# Substitutions in a nanobody directed at a DUF2642 protein

The target is a DUF2642 domain-containing protein from Bacillales.

Target sequence: MSHIEWTLSDPFVYQGLLELEGEMIGIQTTRGTLRGKLESVQPDHIMVEMGGRLFSVRVAQIIWFYRDEDDKKHHE

Starting nanobody, numbered sequentially along the chain: QVQLVESGGGLVQVGGSLRLSCVVSGSVDSIKSMGWYRQAPGKRREMVADITANGYLVYAGSVKGRFTISRDNAKKTSYLQMNNVKPEDTGVYYCRLLTRNKYWGQGTQVTVSS

Co-folded model of the target and the binder:
Amino acid sequence: MSHIEWTLSDPFVYQGLLELEGEMIGIQTTRGTLRGKLESVQPDHIMVEMGGRLFSVRVAQIIWFYRDEDDKKHHE
Amino acid sequence: QVQLVESGGGLVQVGGSLRLSCVVSGSVDSIKSMGWYRQAPGKRREMVADITANGYLVYAGSVKGRFTISRDNAKKTSYLQMNNVKPEDTGVYYCRLLTRNKYWGQGTQVTVSS
């Protein structure tokens, strides 16, 4: 019925997060650092899986983010 | 094999209108995002408009109120209606489809002349 529309003053943040969907990322928020799998990207929030839990992170609280590549070594 | 083919680009005068189309061929998995990006010389590619998986419409502030994204699922086609175009809208426009994979069209040139 209604169209839900978003206008992004910083489309590069949304664009950059979309590029990383499905990957492990690191995120600096205003309250601390997160590392996890980026499960979904919405204009106002992202979902990050960490330790079996799914966290909703407000895009407005992200200061920077990056692709977090795993360690080269696996000792199992 | 999934392919994206853009059409509708060309020369348009300031204040004019242009409609871009992007046809998706092949079988696609669940769509996470389908949108339009643009790139001007010397600048990075930027999102112009996007349709999320749940159907929300997302616009860059620079095109709000002037551009409209839509999609025809039966034709597997995305449209970008560009109205009241400005010189800043000049660039190569790319259709983008995000599933478990990322797909880009080859781009269509839009040139806004005064």

Every structure and effect described here comes from a computational prediction of the interface, not from measurement.

## CDR3 and the target helix

The first mutant, R96Y+L98A, ranks worse than the starting design. In the nanobody's CDR3, Arg96 forms a salt bridge with target Glu19, while Leu98 only grazes target Leu18 and Glu21. The mutant cannot be placed reliably. Losing the charge pair is a plausible cause, although the substitutions are not tested separately.

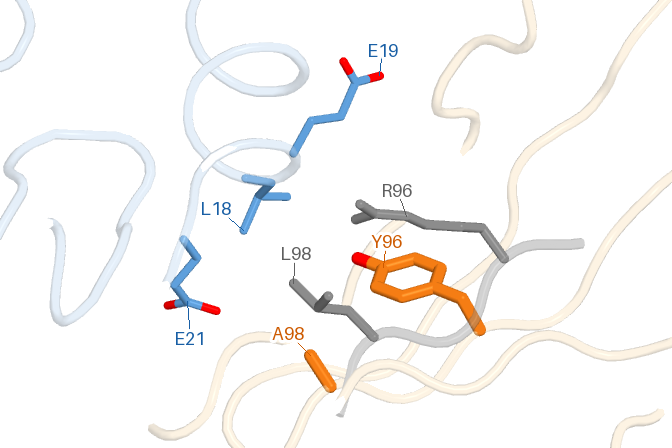
R96Y+L98A near target Leu18, Glu19 and Glu21, with old side chains in gray, new ones in orange and target residues in blue. In every panel, a dashed line is a polar contact in that particular model; the text counts only contacts that most of the models share.

## CDR2 and the N-terminal strand

Y59N is predicted to impair binding. Nanobody Tyr59 rests against target Glu5, and its backbone hydrogen-bonds to that of Trp6 and Leu8. With asparagine, the binding geometry becomes uncertain, perhaps because this pairing benefits from an aromatic, strand-favoring residue.

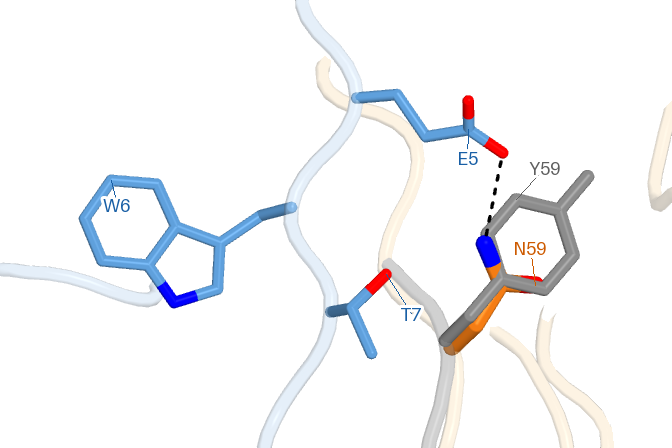
Y59N beside target Glu5, Trp6 and Thr7.

Predicted affinity decreases with L57I. Like leucine, isoleucine lies against target His3 and Glu5 and pairs its backbone with Ile4 and Trp6. Nanobody Gly55 even gains a backbone hydrogen bond to Ile4, so the contacts do not explain the decline.

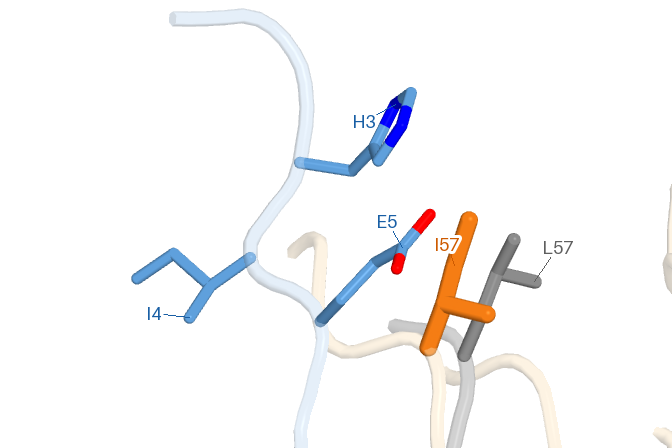
L57I beside target His3, Ile4 and Glu5.

D50Y+Y59R ranks far worse, and the starting design remains the current lead. Nanobody Asp50 touches and hydrogen-bonds to target Tyr14, and the mutant has no dependable model. A bulky ring may crowd Tyr14, or the loss of nanobody Tyr59 may again unsettle the strand pairing.

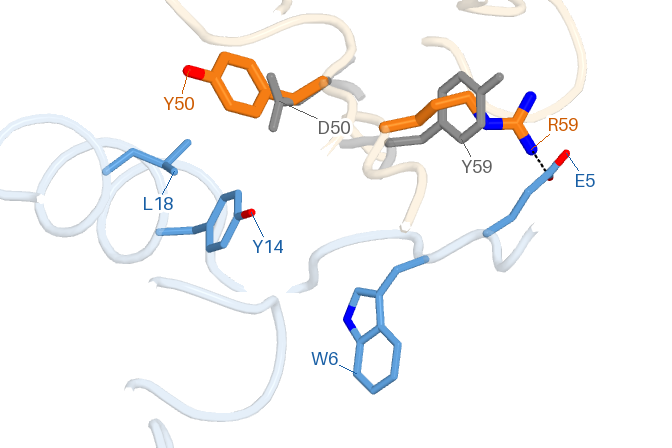
D50Y+Y59R with target Glu5, Trp6, Tyr14 and Leu18.

Y56W+L57Y is predicted to bind more tightly and becomes the current lead. Nanobody Tyr56 contacts target Ile4 and Trp6, whereas the larger tryptophan also reaches Pro43 and Asp44. Nanobody Tyr57 retains all the contacts of leucine. Broader aromatic coverage may help, but this mutant alone cannot divide the credit.

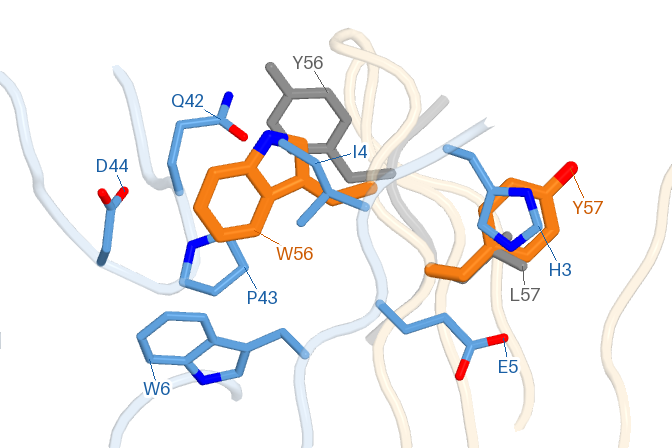
Y56W+L57Y among target His3 to Trp6 and Gln42 to Asp44.

## The surface around target Tyr14, Glu21 and Gln42

S33K+N54A is predicted to impair binding severely. In CDR1, Ser33 only brushes target Leu18, while lysine contacts Leu18 and Val41, hydrogen-bonds to the Val41 backbone and forms a salt bridge with Glu21. Nanobody position 54 stays at the fringe of target Gln42. Elsewhere in the nanobody, Thr52 and Leu98 gain contacts, but Lys32 loses its own bridge to Glu21 and Asp50 its packing against Tyr14. The new interactions may come at the expense of better ones.

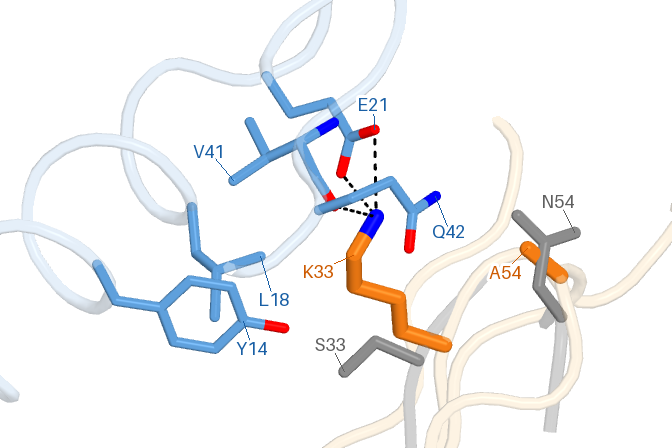
S33K+N54A with target Tyr14, Leu18, Glu21, Val41 and Gln42.

Predicted affinity increases with D50E, which is carried forward. Glutamate preserves the hydrogen bond and packing with target Tyr14, and nanobody Gly55 gains a backbone hydrogen bond to target Ile4. The longer acid may let CDR2 settle differently, but the same Gly55 bond appears with L57I and cannot explain the gain alone.

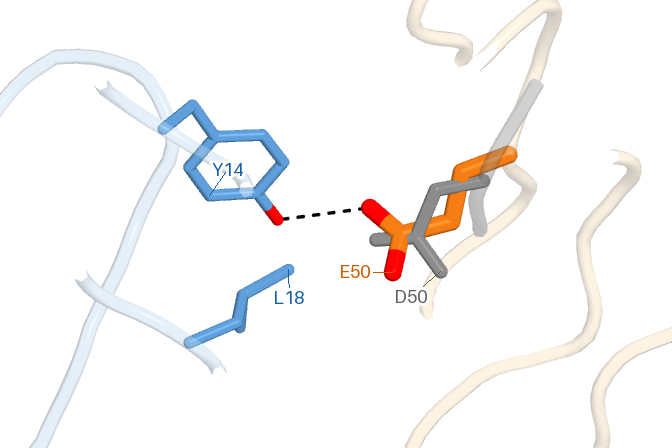
D50E beside target Tyr14 and Leu18.

## CDR2 between target His3 and Asp44

K32L+N54V+W56Y+Y57Q ranks far below the current lead. It removes the charge that nanobody Lys32 offers target Glu21 and the amide through which Asn54 now hydrogen-bonds to target Gln42. It also shrinks the ring at 56 and removes the one at 57. The complex is too uncertain to single out a cause.

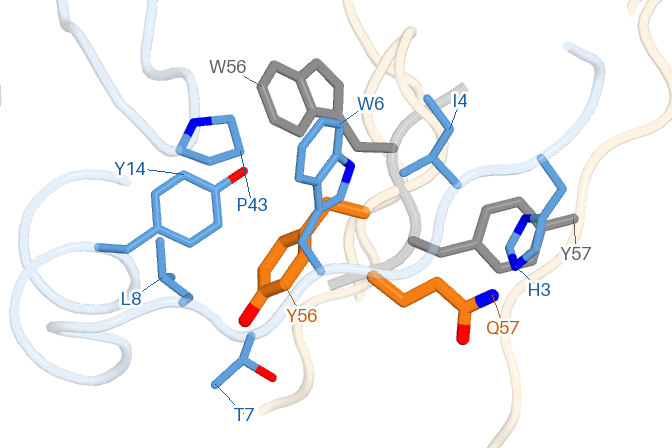
W56Y and Y57Q with target His3, Ile4, Trp6, Leu8, Tyr14 and Pro43.

With the reversion Y57L, predicted affinity decreases sharply. Nanobody Tyr57 lies against target His3 while pairing with the backbone of Ile4 and Trp6, and leucine yields no reliable arrangement. This isolates the value of tyrosine in this background. Its flat ring may support the pairing better than an aliphatic side chain does.

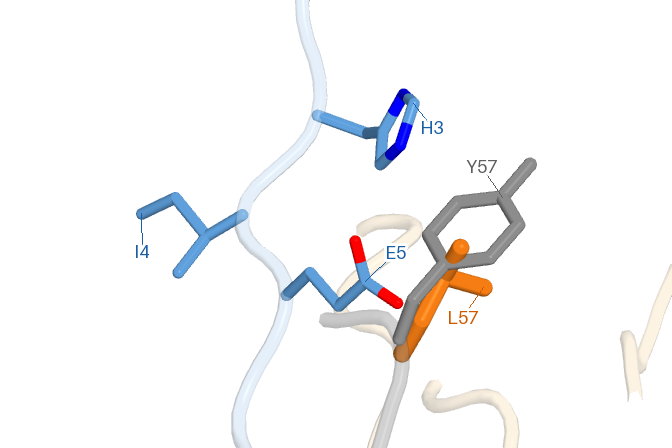
Y57L beside target His3, Ile4 and Glu5.

N54K+W56Y is predicted to bind more weakly. Nanobody Lys54 touches target Gln42 without the hydrogen bond that asparagine makes. Tyr56 exchanges tryptophan's hydrogen bond to Gln42 for one to Asp44 and loses contact with target Trp6. Nanobody Arg96 also loses its salt bridge to Glu19, and any of these losses could contribute.

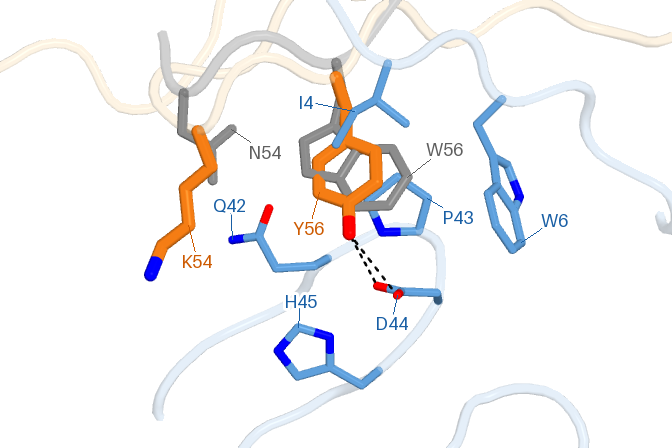
N54K+W56Y with target Ile4, Trp6 and Gln42 to His45.

N54G+Y59H ranks much worse. Glycine cannot supply the side-chain hydrogen bond to target Gln42, and histidine puts a smaller, more polar ring beside target Glu5. The model fails to settle on a binding mode, as with the earlier replacements of nanobody Tyr59.

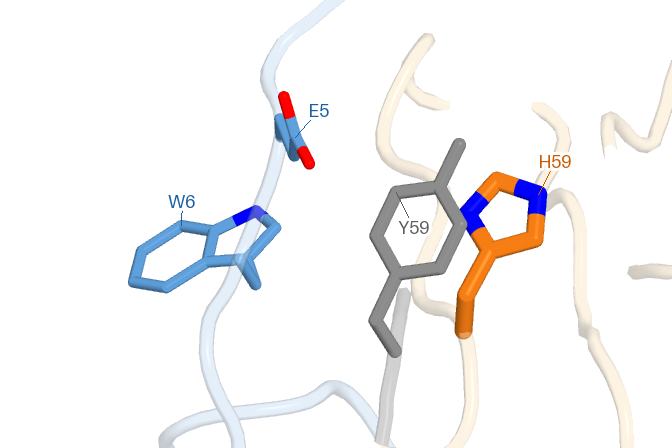
Y59H beside target Glu5 and Trp6.

A large decrease in predicted affinity follows N54R+W56K+Y57A+V58T. Besides replacing Asn54, this mutant strips the rings from nanobody positions 56 and 57. It also introduces a hydroxyl where Val58 nestles among target Trp6, Leu8, Tyr14 and Pro43. Its placement is uncertain, but polar side chains probably suit this hydrophobic patch poorly.

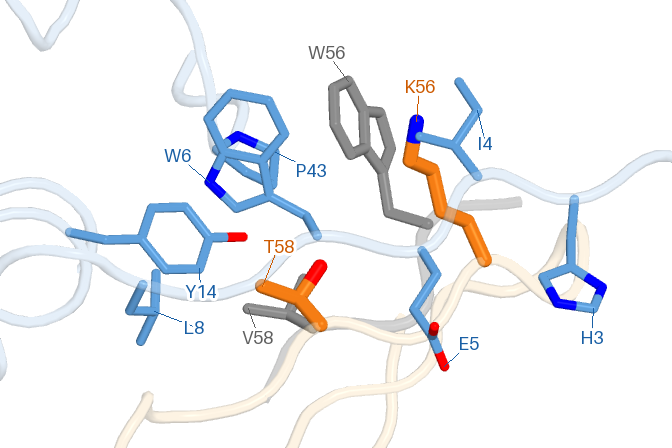
W56K and V58T, laid onto the earlier design's pose, near target Ile4, Trp6, Leu8, Tyr14 and Pro43.

A53S+W56Y is predicted to bind far more weakly. Neither alanine nor serine at nanobody position 53 engages the target steadily. Tyr56 keeps tryptophan's packing partners but hydrogen-bonds to target Asp44 instead of Gln42, and the bridge from nanobody Arg96 to Glu19 again disappears. These changes do not clearly account for so large a drop.

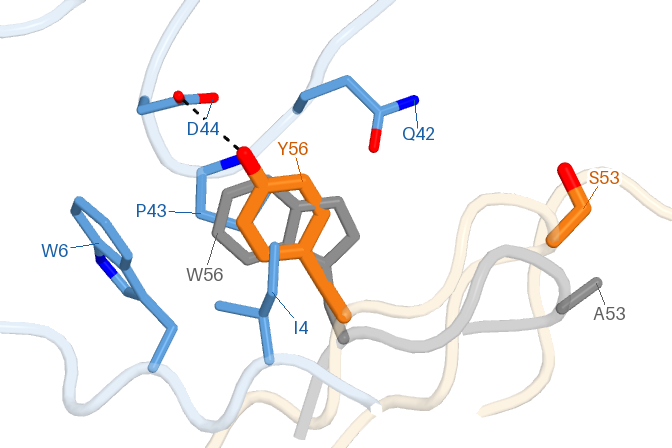
A53S+W56Y with target Ile4, Trp6 and Gln42 to Asp44.

## The target's N-terminus and neighboring surfaces

E50D+G55R+W56Y+L98I is predicted to improve binding and becomes the current lead. Nanobody Arg55 keeps glycine's backbone bond to target Ile4, while also lying along Met1 and His3 and hydrogen-bonding to the Ser2 backbone. Ile98 contacts target Leu18, where leucine has no steady partner. Asp50 still engages Tyr14, and Tyr56 hydrogen-bonds to Asp44.

Elsewhere, nanobody Lys32, Ser33 and Thr52 gain contacts with target Glu21, Leu18 and Gln42, respectively. Nanobody Asn54 loses its hydrogen bond to Gln42, and Lys102 trades its salt bridge with Glu19 for one with Glu23. Because positions 50 and 56 return to their starting residues, Glu50 and Trp56 are not essential. Arg55 and Ile98 are plausible contributors, although neither is isolated.

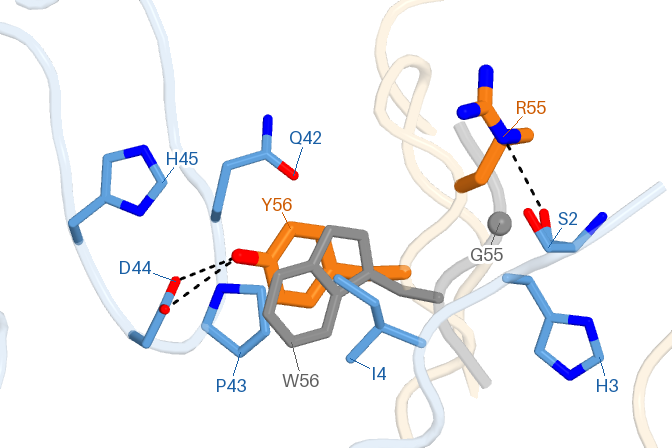
G55R and W56Y with target Ser2 to Ile4 and Gln42 to His45.

K32Y+S33F+R55K+Y56F ranks far worse. The nanobody loses the charge facing target Glu21, gains bulk beside Leu18, trades the guanidinium near the N-terminus for an amine and gives up the hydroxyl that bonds to Asp44. Without a trustworthy model, these effects cannot be separated.

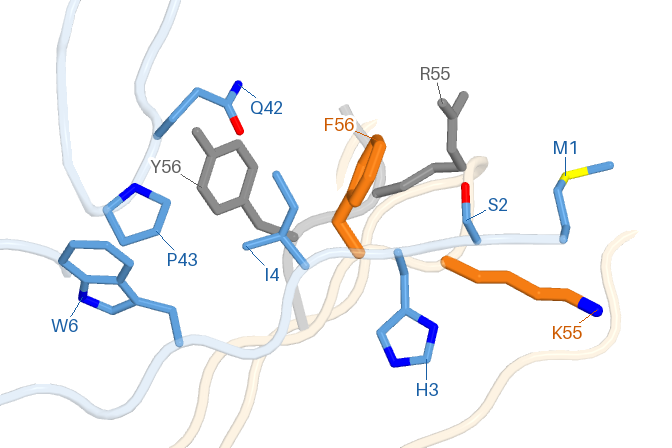
R55K and Y56F, laid onto the earlier design's pose, near target Met1 to Ile4, Trp6, Gln42 and Pro43.

Predicted affinity decreases steeply with S33N+D50E+T52Y+Y56F, and the complex is poorly defined. Glu50 is favorable in an earlier background, so suspicion falls more on the other substitutions. Larger residues at nanobody positions 33 and 52 may crowd target Leu18 and Gln42, while Phe56 cannot hydrogen-bond to Asp44 through its side chain.

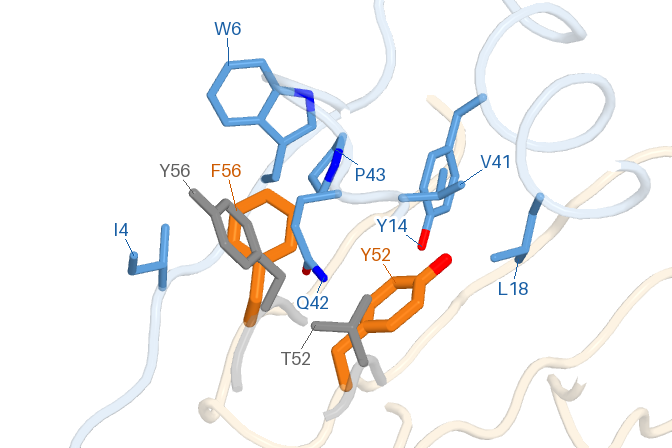
T52Y and Y56F, laid onto the earlier design's pose, near target Ile4, Trp6, Tyr14, Leu18 and Val41 to Pro43.

R55G+Y57L is predicted to impair binding greatly. Nanobody Gly55 has none of arginine's steady contacts, and Leu57 keeps the backbone pairing and the contact with target Glu5 but loses His3. Nanobody Tyr59 gains contact with Glu5, while Thr52, Asn54 and Tyr56 no longer rest against target Gln42. The two original side chains therefore appear, together, to anchor the wider loop.

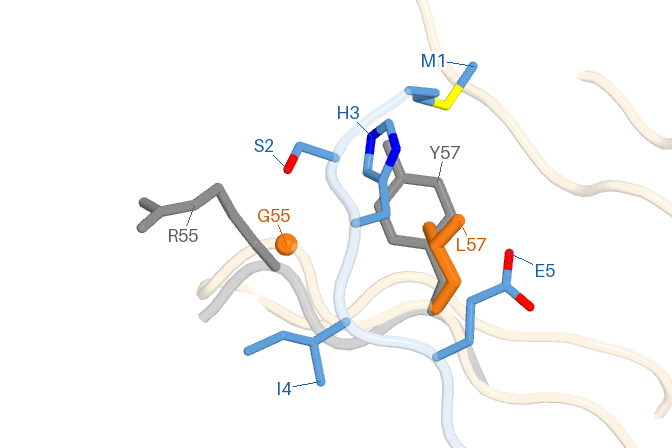
R55G+Y57L along target Met1 to Glu5.

R55V+Y57S also ranks far below the current lead, and its position on the target is unresolved. Both new side chains are short, and probably cannot cover target Met1, His3 and Glu5 as arginine and tyrosine do.

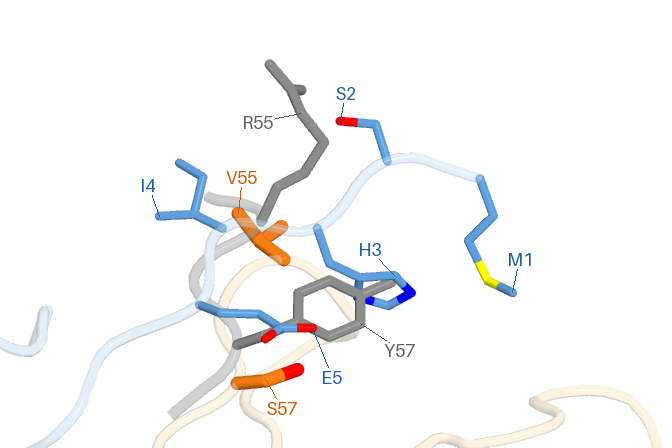
R55V+Y57S along target Met1 to Glu5.

## What the target favors

The best design is the lead produced by E50D+G55R+W56Y+L98I. Its net change from the start is G55R+L57Y+L98I, and it ranks far better, with a confidently modelled interface.

Final sequence: QVQLVESGGGLVQVGGSLRLSCVVSGSVDSIKSMGWYRQAPGKRREMVADITANRYYVYAGSVKGRFTISRDNAKKTSYLQMNNVKPEDTGVYYCRLITRNKYWGQGTQVTVSS

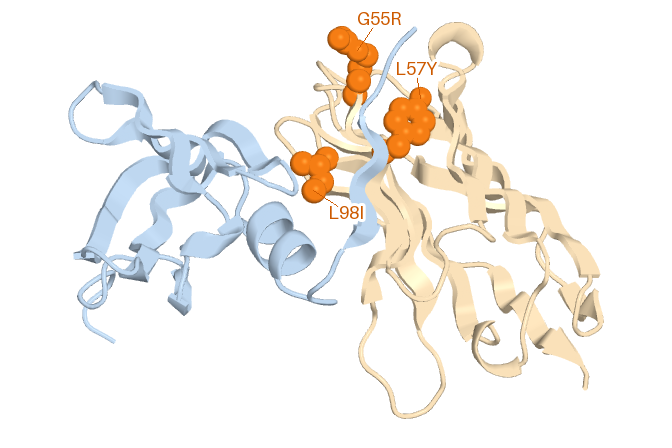
The final complex, with the target in pale blue, the nanobody in pale orange and side chains that differ from the start as orange spheres.

The predictions favor a CDR2 that pairs its backbone with target Ile4, Trp6 and Leu8. Along it, the preferred nanobody residues are a long, hydrogen-bonding arginine at 55, tyrosine or tryptophan at 56, tyrosine at 57 and 59, and a hydrophobic valine at 58. Tyr57 and Tyr59 have the most direct support, from single substitutions.

Around this strand, the models favor an acid at nanobody position 50 for target Tyr14, small polar residues at 33 and 52, and an aliphatic side chain at 98 for Leu18. Basic residues at nanobody positions 32, 96 and 102 complement target Glu21, Glu19 and Glu23, respectively. The framework, which is not varied, adds contacts with target Thr7, Phe12, Tyr14 and Gln15.

The predictions disfavor removing the CDR2 aromatics. On the weaker evidence of combined substitutions, they also disfavor bulky residues at 33, 50 or 52 and loss of the positive charge at 32 or 96.